A tryptophan, lying among other aromatic side chains and flanked by arginines and acidic residues, marked the binding site on bacterial holo-[acyl-carrier-protein] synthase. All structures and binding outcomes described here were predicted by computation rather than measured at the bench.

Target: MIVGLGIDVARVDRIEDYLNRFGDRFIARVCTESEQREAARYSHTKSKANHLAGRIAAKEAASKALGTGFSGGVSWKDFEIVRQAGGCPLLRATGVAAQKMSQRGVSNVVLSISHDGGIAAAVVVFEGE

Starting antibody Fv: VH: QVQLQQSGPGLVKPSQTLSLTCAISGDSNSLKKHLWNWIRQSPSRGLEWLGRIYPFRGWKNDYALSVKSRITINPDTSKNQFSLQLNSVTPEDTAVYYCARDADEDLDVFGIWGQGTLVTVSS VL: DIQMTQSPSSLSASVGDRVTITCRASQTVKAYLAWYQQKPGKAPKLLIYAASTLQSGVPSRFSGSGSGTDFTLTISSLQPEDFATYYCQQAWNPPTFGQGTKVEIK

Numbering runs sequentially along each chain. Binder residues are labelled VH or VL, and all others belong to the target.

## Round 1: VL 32

The first swap was VL tyrosine 32 to tryptophan, in CDR-L1. The tyrosine hydrogen-bonded to Asp24 and rested against Arg25. Compared with the starting design, predicted binding was worse. The variant could not be placed confidently, but losing the hydroxyl or enlarging the ring may have spoiled the fit.

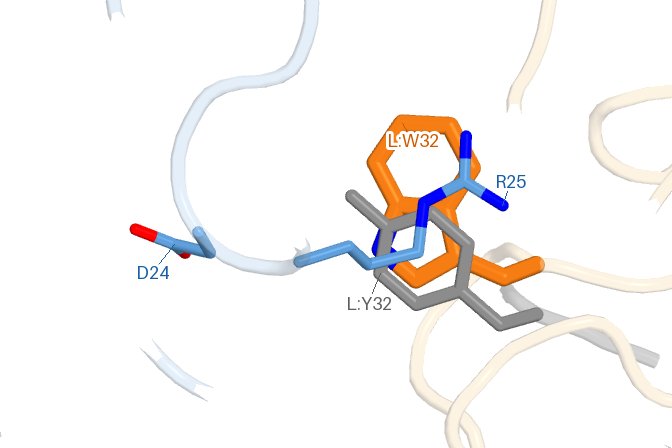
VL tyrosine 32 to tryptophan beside Asp24 and Arg25, with the old side chain gray, the new one orange and target residues blue. Dashes in these pictures mark polar contacts in a single prediction; the text follows the consensus of the predictions, so the two can differ.

## Round 2: VL 91

In CDR-L3, VL alanine 91 to glutamate replaced a residue that only grazed Arg25. Against the running best, the variant lost on predicted affinity. No reliable structure emerged. An acid near arginine sounds attractive, but perhaps there was too little room.

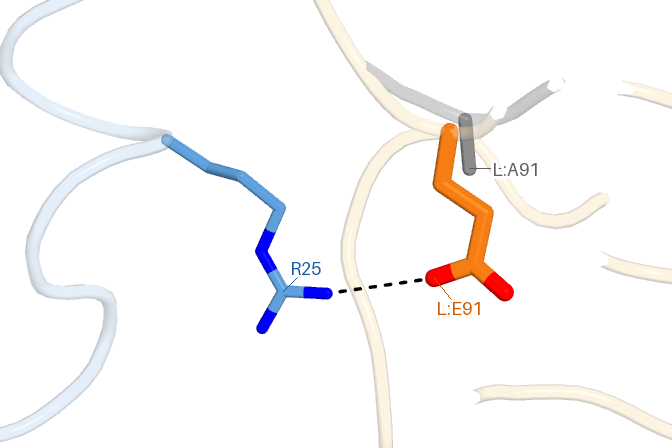
VL alanine 91 to glutamate, near Arg25.

## Round 3: VH 52

VH arginine 52 to phenylalanine, in CDR-H2, removed a positive charge lying close to Arg29. Carrying this swap, the binder was expected to attach less firmly. Its placement was uncertain, so contacts could not explain why removing an apparent repulsion failed to help.

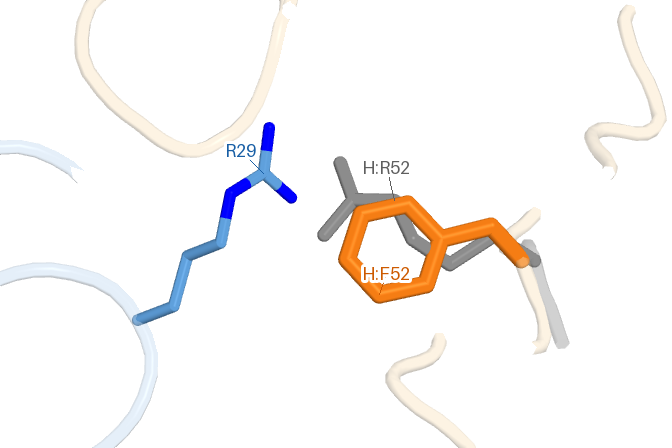
VH arginine 52 to phenylalanine, near Arg29.

## Round 4: VH 107

Next came VH leucine 107 to arginine, in CDR-H3. The leucine lay against Phe22 and Arg25, its backbone hydrogen-bonding to the latter. Predicted binding was far better, and this variant became the running best.

The arginine kept the Phe22 contact, although it approached the like charge of Arg21. Its neighbour, VH Asp108, gained packing and a salt bridge with Arg25. The benefit may therefore have been indirect, arising from a loop better arranged to pair acid with base.

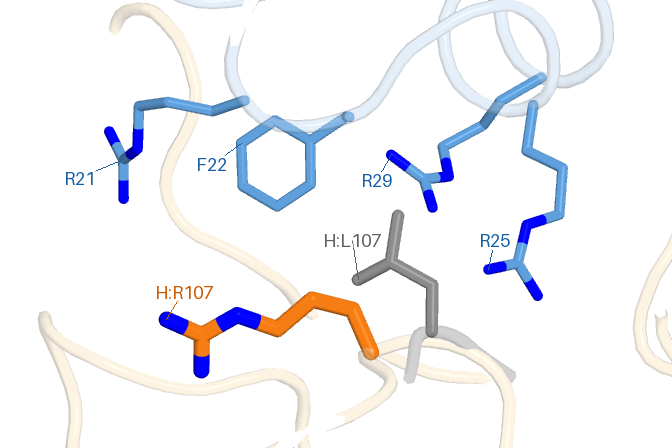
VH leucine 107 to arginine, with Arg21, Phe22, Arg25 and Arg29.

## Round 5: VH 54

VH tyrosine 54 to valine changed a CDR-H2 residue that leaned on Arg29 and hydrogen-bonded to Trp76. Against the running best, the variant lost heavily on predicted affinity. Valine made no lasting target contact, and VH Lys60 came away from Phe70 and Trp76. The short, nonpolar side chain probably lacked both the reach and the hydrogen-bonding group needed here.

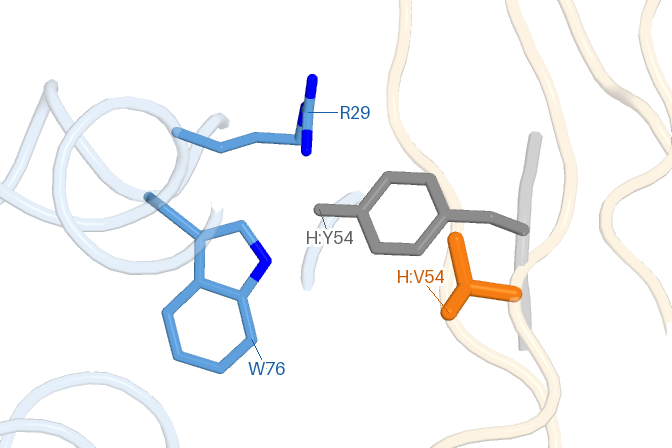
VH tyrosine 54 to valine, with Arg29 and Trp76.

## Round 6: VH 56

VH phenylalanine 56 to lysine replaced a CDR-H2 ring nestled among Ile15, Tyr18, Phe26, Ile56 and Trp76. Carrying lysine, the binder was expected to attach far less firmly. No dependable pose was found. The pocket likely resisted a charge, which is costly to bury without a partner.

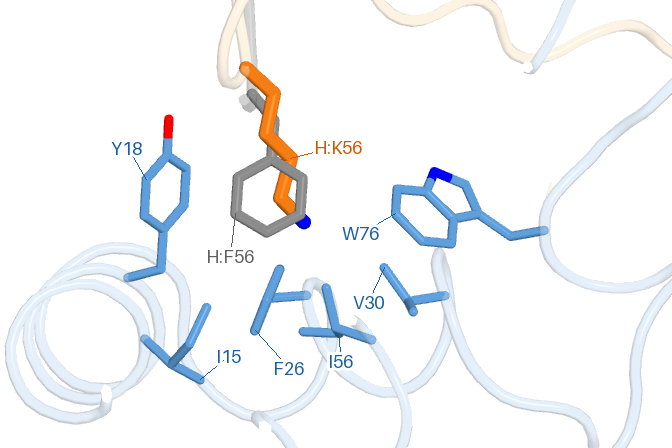
VH phenylalanine 56 to lysine, laid onto the earlier design's pose, among Ile15, Tyr18, Phe26, Ile56 and Trp76.

## Round 7: VH 56

VH phenylalanine 56 to tyrosine added just a hydroxyl to the ring in that same pocket. Relative to the running best, the prediction was far worse. The pose was again unresolved, but together the two swaps suggested a snug, oily cavity intolerant of polar groups.

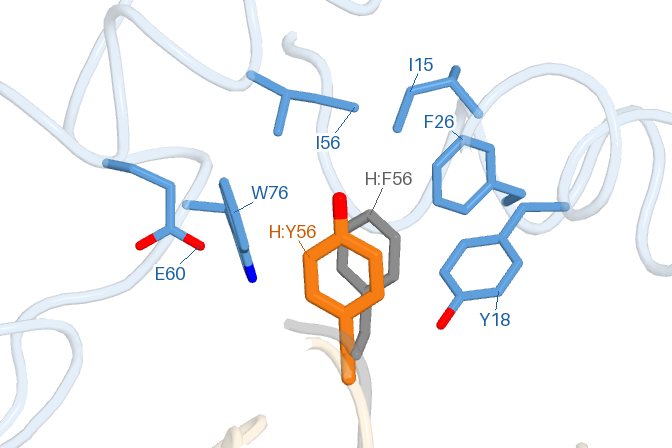
VH phenylalanine 56 to tyrosine, among Ile15, Tyr18, Phe26, Ile56, Glu60 and Trp76.

## Round 8: VH 61

VH asparagine 61 to arginine lengthened a CDR-H2 residue that brushed Phe70 and Ser71. Against the running best, the variant lost on computed affinity. Arginine only skimmed Phe70, and a backbone hydrogen bond from VH Pro55 to Tyr18 disappeared. The larger residue may have disturbed the loop while adding nothing.

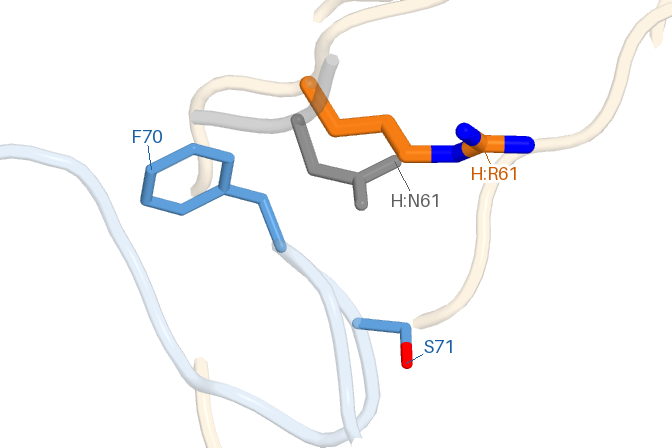
VH asparagine 61 to arginine, near Phe70 and Ser71.

## Round 9: VL 32

VL tyrosine 32 to arginine revisited the ring that now touched both Asp24 and Arg25 and hydrogen-bonded to the former. Carrying arginine, the binder was predicted to hold far less firmly. No trustworthy pose resulted, though repulsion from Arg25 was plausible. As with tryptophan, losing the tyrosine's particular ring and hydroxyl may have mattered.

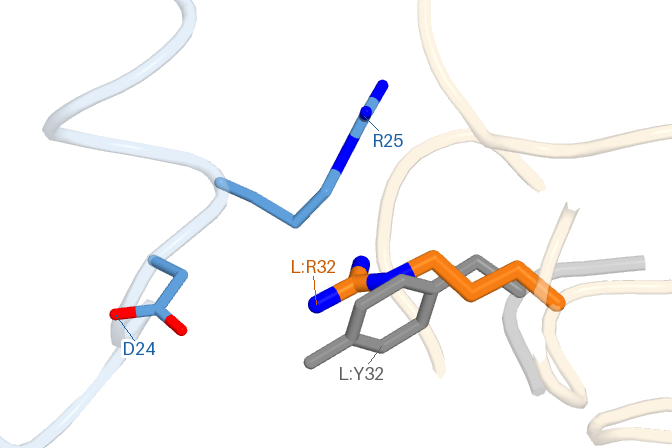
VL tyrosine 32 to arginine, with Asp24 and Arg25.

## Round 10: VH 54

VH tyrosine 54 to phenylalanine kept the ring that met Arg29 and removed the hydroxyl that bonded to Trp76. Modelled binding was far worse than for the running best.

The ring still met Arg29, but the hydrogen bond was gone. VL Tyr32 also lost Asp24 and VH Lys60 lost Phe70, although VH Leu35 gained contact with Phe22. Taken with the valine result, this suggested that the hydroxyl helped seat the wider interface.

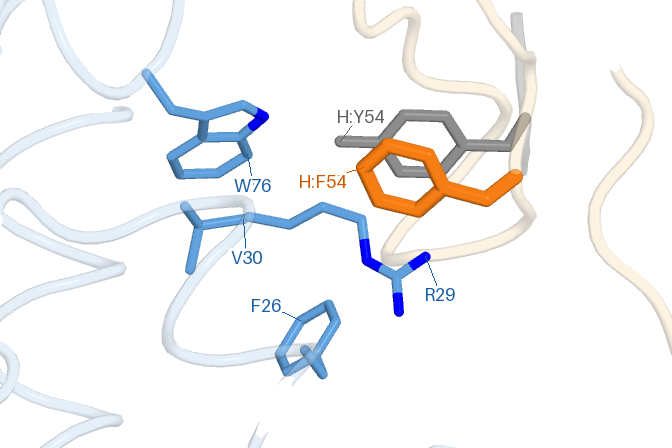
VH tyrosine 54 to phenylalanine, with Phe26, Arg29, Val30 and Trp76.

## Round 11: VH 57

The swap was VH arginine 57 to serine, in CDR-H2. The arginine formed salt bridges with Asp8 and Glu60, hydrogen-bonded to the Val9 backbone and touched Ala10. Against the running best, the variant lost on predicted affinity.

Serine hydrogen-bonded to Glu60, but the binder shifted, gaining contacts with Arg14, Arg21 and Phe22 while VH Tyr54 left Arg29 and Trp76. A small neutral residue apparently could not replace a long cation spanning both acids.

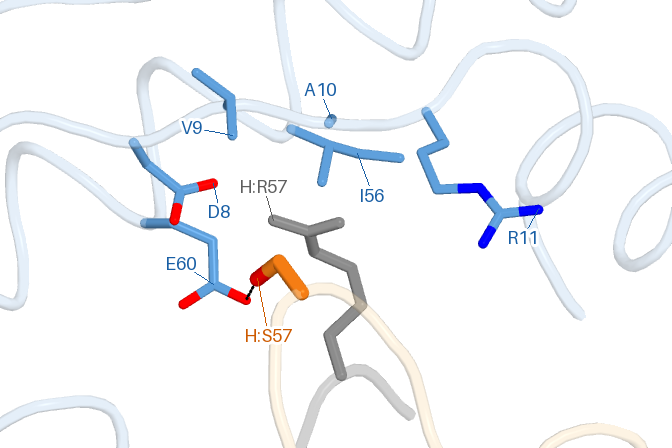
VH arginine 57 to serine, with Asp8, Val9, Ala10 and Glu60.

## Round 12: VH 35

In CDR-H1, VH leucine 35 to glutamine altered a residue that scarcely reached Arg29. Carrying glutamine, the binder was expected to attach more firmly, and it became the running best.

The amide hydrogen-bonded to Arg29, plausibly suiting that charged group better than a hydrocarbon had. Elsewhere, VH Asn61 bonded to the Val74 backbone, and VH Arg107 bonded to Tyr18 while nearing Arg29. The salt bridge from VH Asp62 to Arg29 and the bond from VH Pro55 to Tyr18 were lost, so the gain probably reflected a net exchange of contacts.

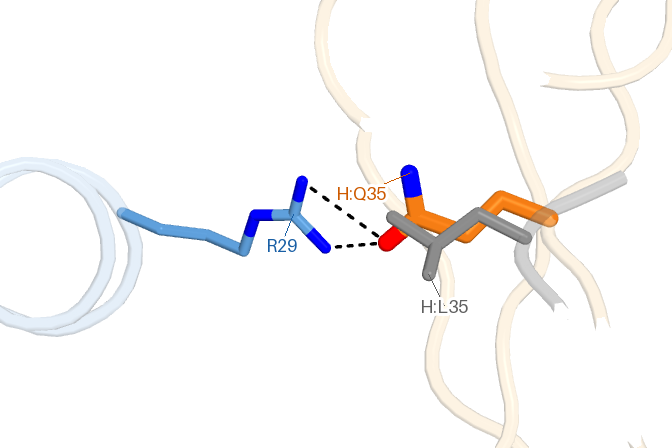
VH leucine 35 to glutamine, near Arg29.

## Round 13: VH 107

VH arginine 107 to threonine shortened a side chain that bonded to Tyr18, lay against Tyr18 and Phe22, and sat near Arg29. Compared with the running best, predicted binding was worse. Threonine made the same contacts as the original leucine, and VH Asp108 lost its hold on Arg25. This supported the idea that arginine helped partly through its neighbour.

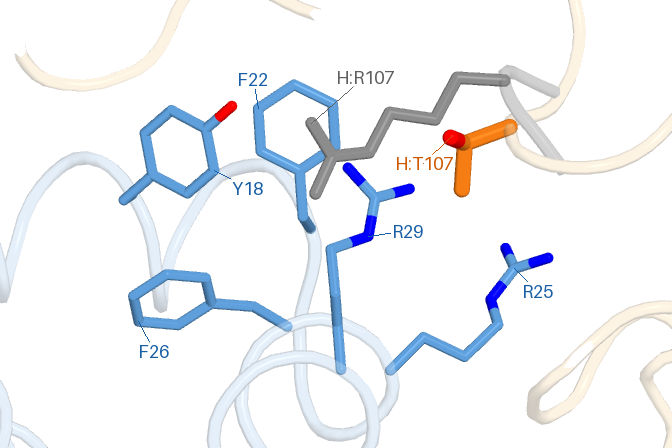
VH arginine 107 to threonine, with Tyr18, Phe22, Arg25 and Arg29.

## Round 14: VH 108

VH aspartate 108 to tryptophan replaced the CDR-H3 acid that formed salt bridges with Arg25 and Arg29. Against the running best, the variant lost heavily on predicted affinity. Tryptophan made only glancing contact with Arg25, and the hydrogen bonds from VH Arg107 to Tyr18 and VL Tyr32 to Asp24 vanished. Bulk apparently could not substitute for negative charge among these arginines.

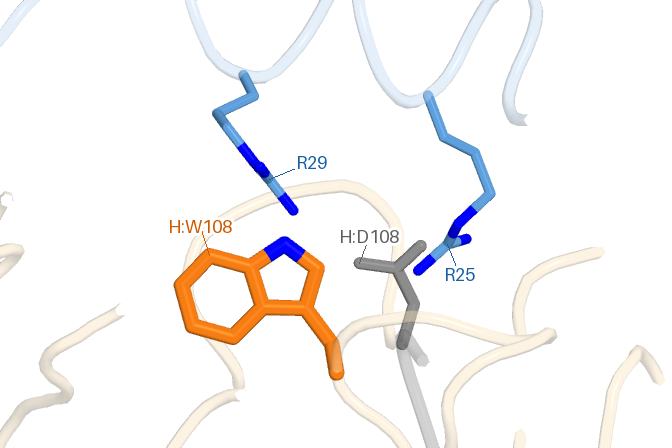
VH aspartate 108 to tryptophan, with Arg25 and Arg29.

## What the target favored

The overall best design combined VH leucine 107 to arginine with VH leucine 35 to glutamine, and was predicted to bind far better than the start, with a confidently modelled interface.

Final design: VH: QVQLQQSGPGLVKPSQTLSLTCAISGDSNSLKKHQWNWIRQSPSRGLEWLGRIYPFRGWKNDYALSVKSRITINPDTSKNQFSLQLNSVTPEDTAVYYCARDADEDRDVFGIWGQGTLVTVSS VL: DIQMTQSPSSLSASVGDRVTITCRASQTVKAYLAWYQQKPGKAPKLLIYAASTLQSGVPSRFSGSGSGTDFTLTISSLQPEDFATYYCQQAWNPPTFGQGTKVEIK

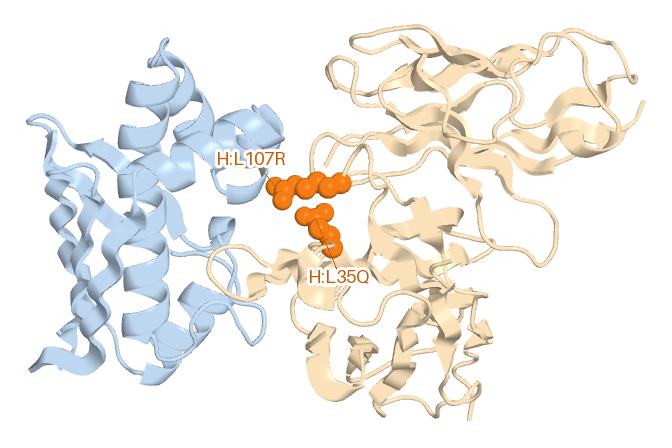
The whole final complex, with the target pale blue, the binder pale orange and side chains differing from the start as orange spheres.

In CDR-H2, the predictions favored a nonpolar ring at VH 56, a tyrosine at VH 54 bonding to Trp76, and an arginine at VH 57 spanning Asp8 and Glu60. Around Arg25 and Arg29, they favored an acid at VH 108, an amide at VH 35, an arginine at VH 107 reaching Tyr18 and Phe22, and a tyrosine at VL 32 bonding to Asp24.

They disfavored polar groups in the hydrophobic pocket, replacing either of those tyrosines, and longer charged residues at the lightly engaged VL 91 and VH 61. Nearby like charge alone was a poor reason to remove an arginine, since the replacements tried at VH 52 and VH 107 both weakened predicted binding.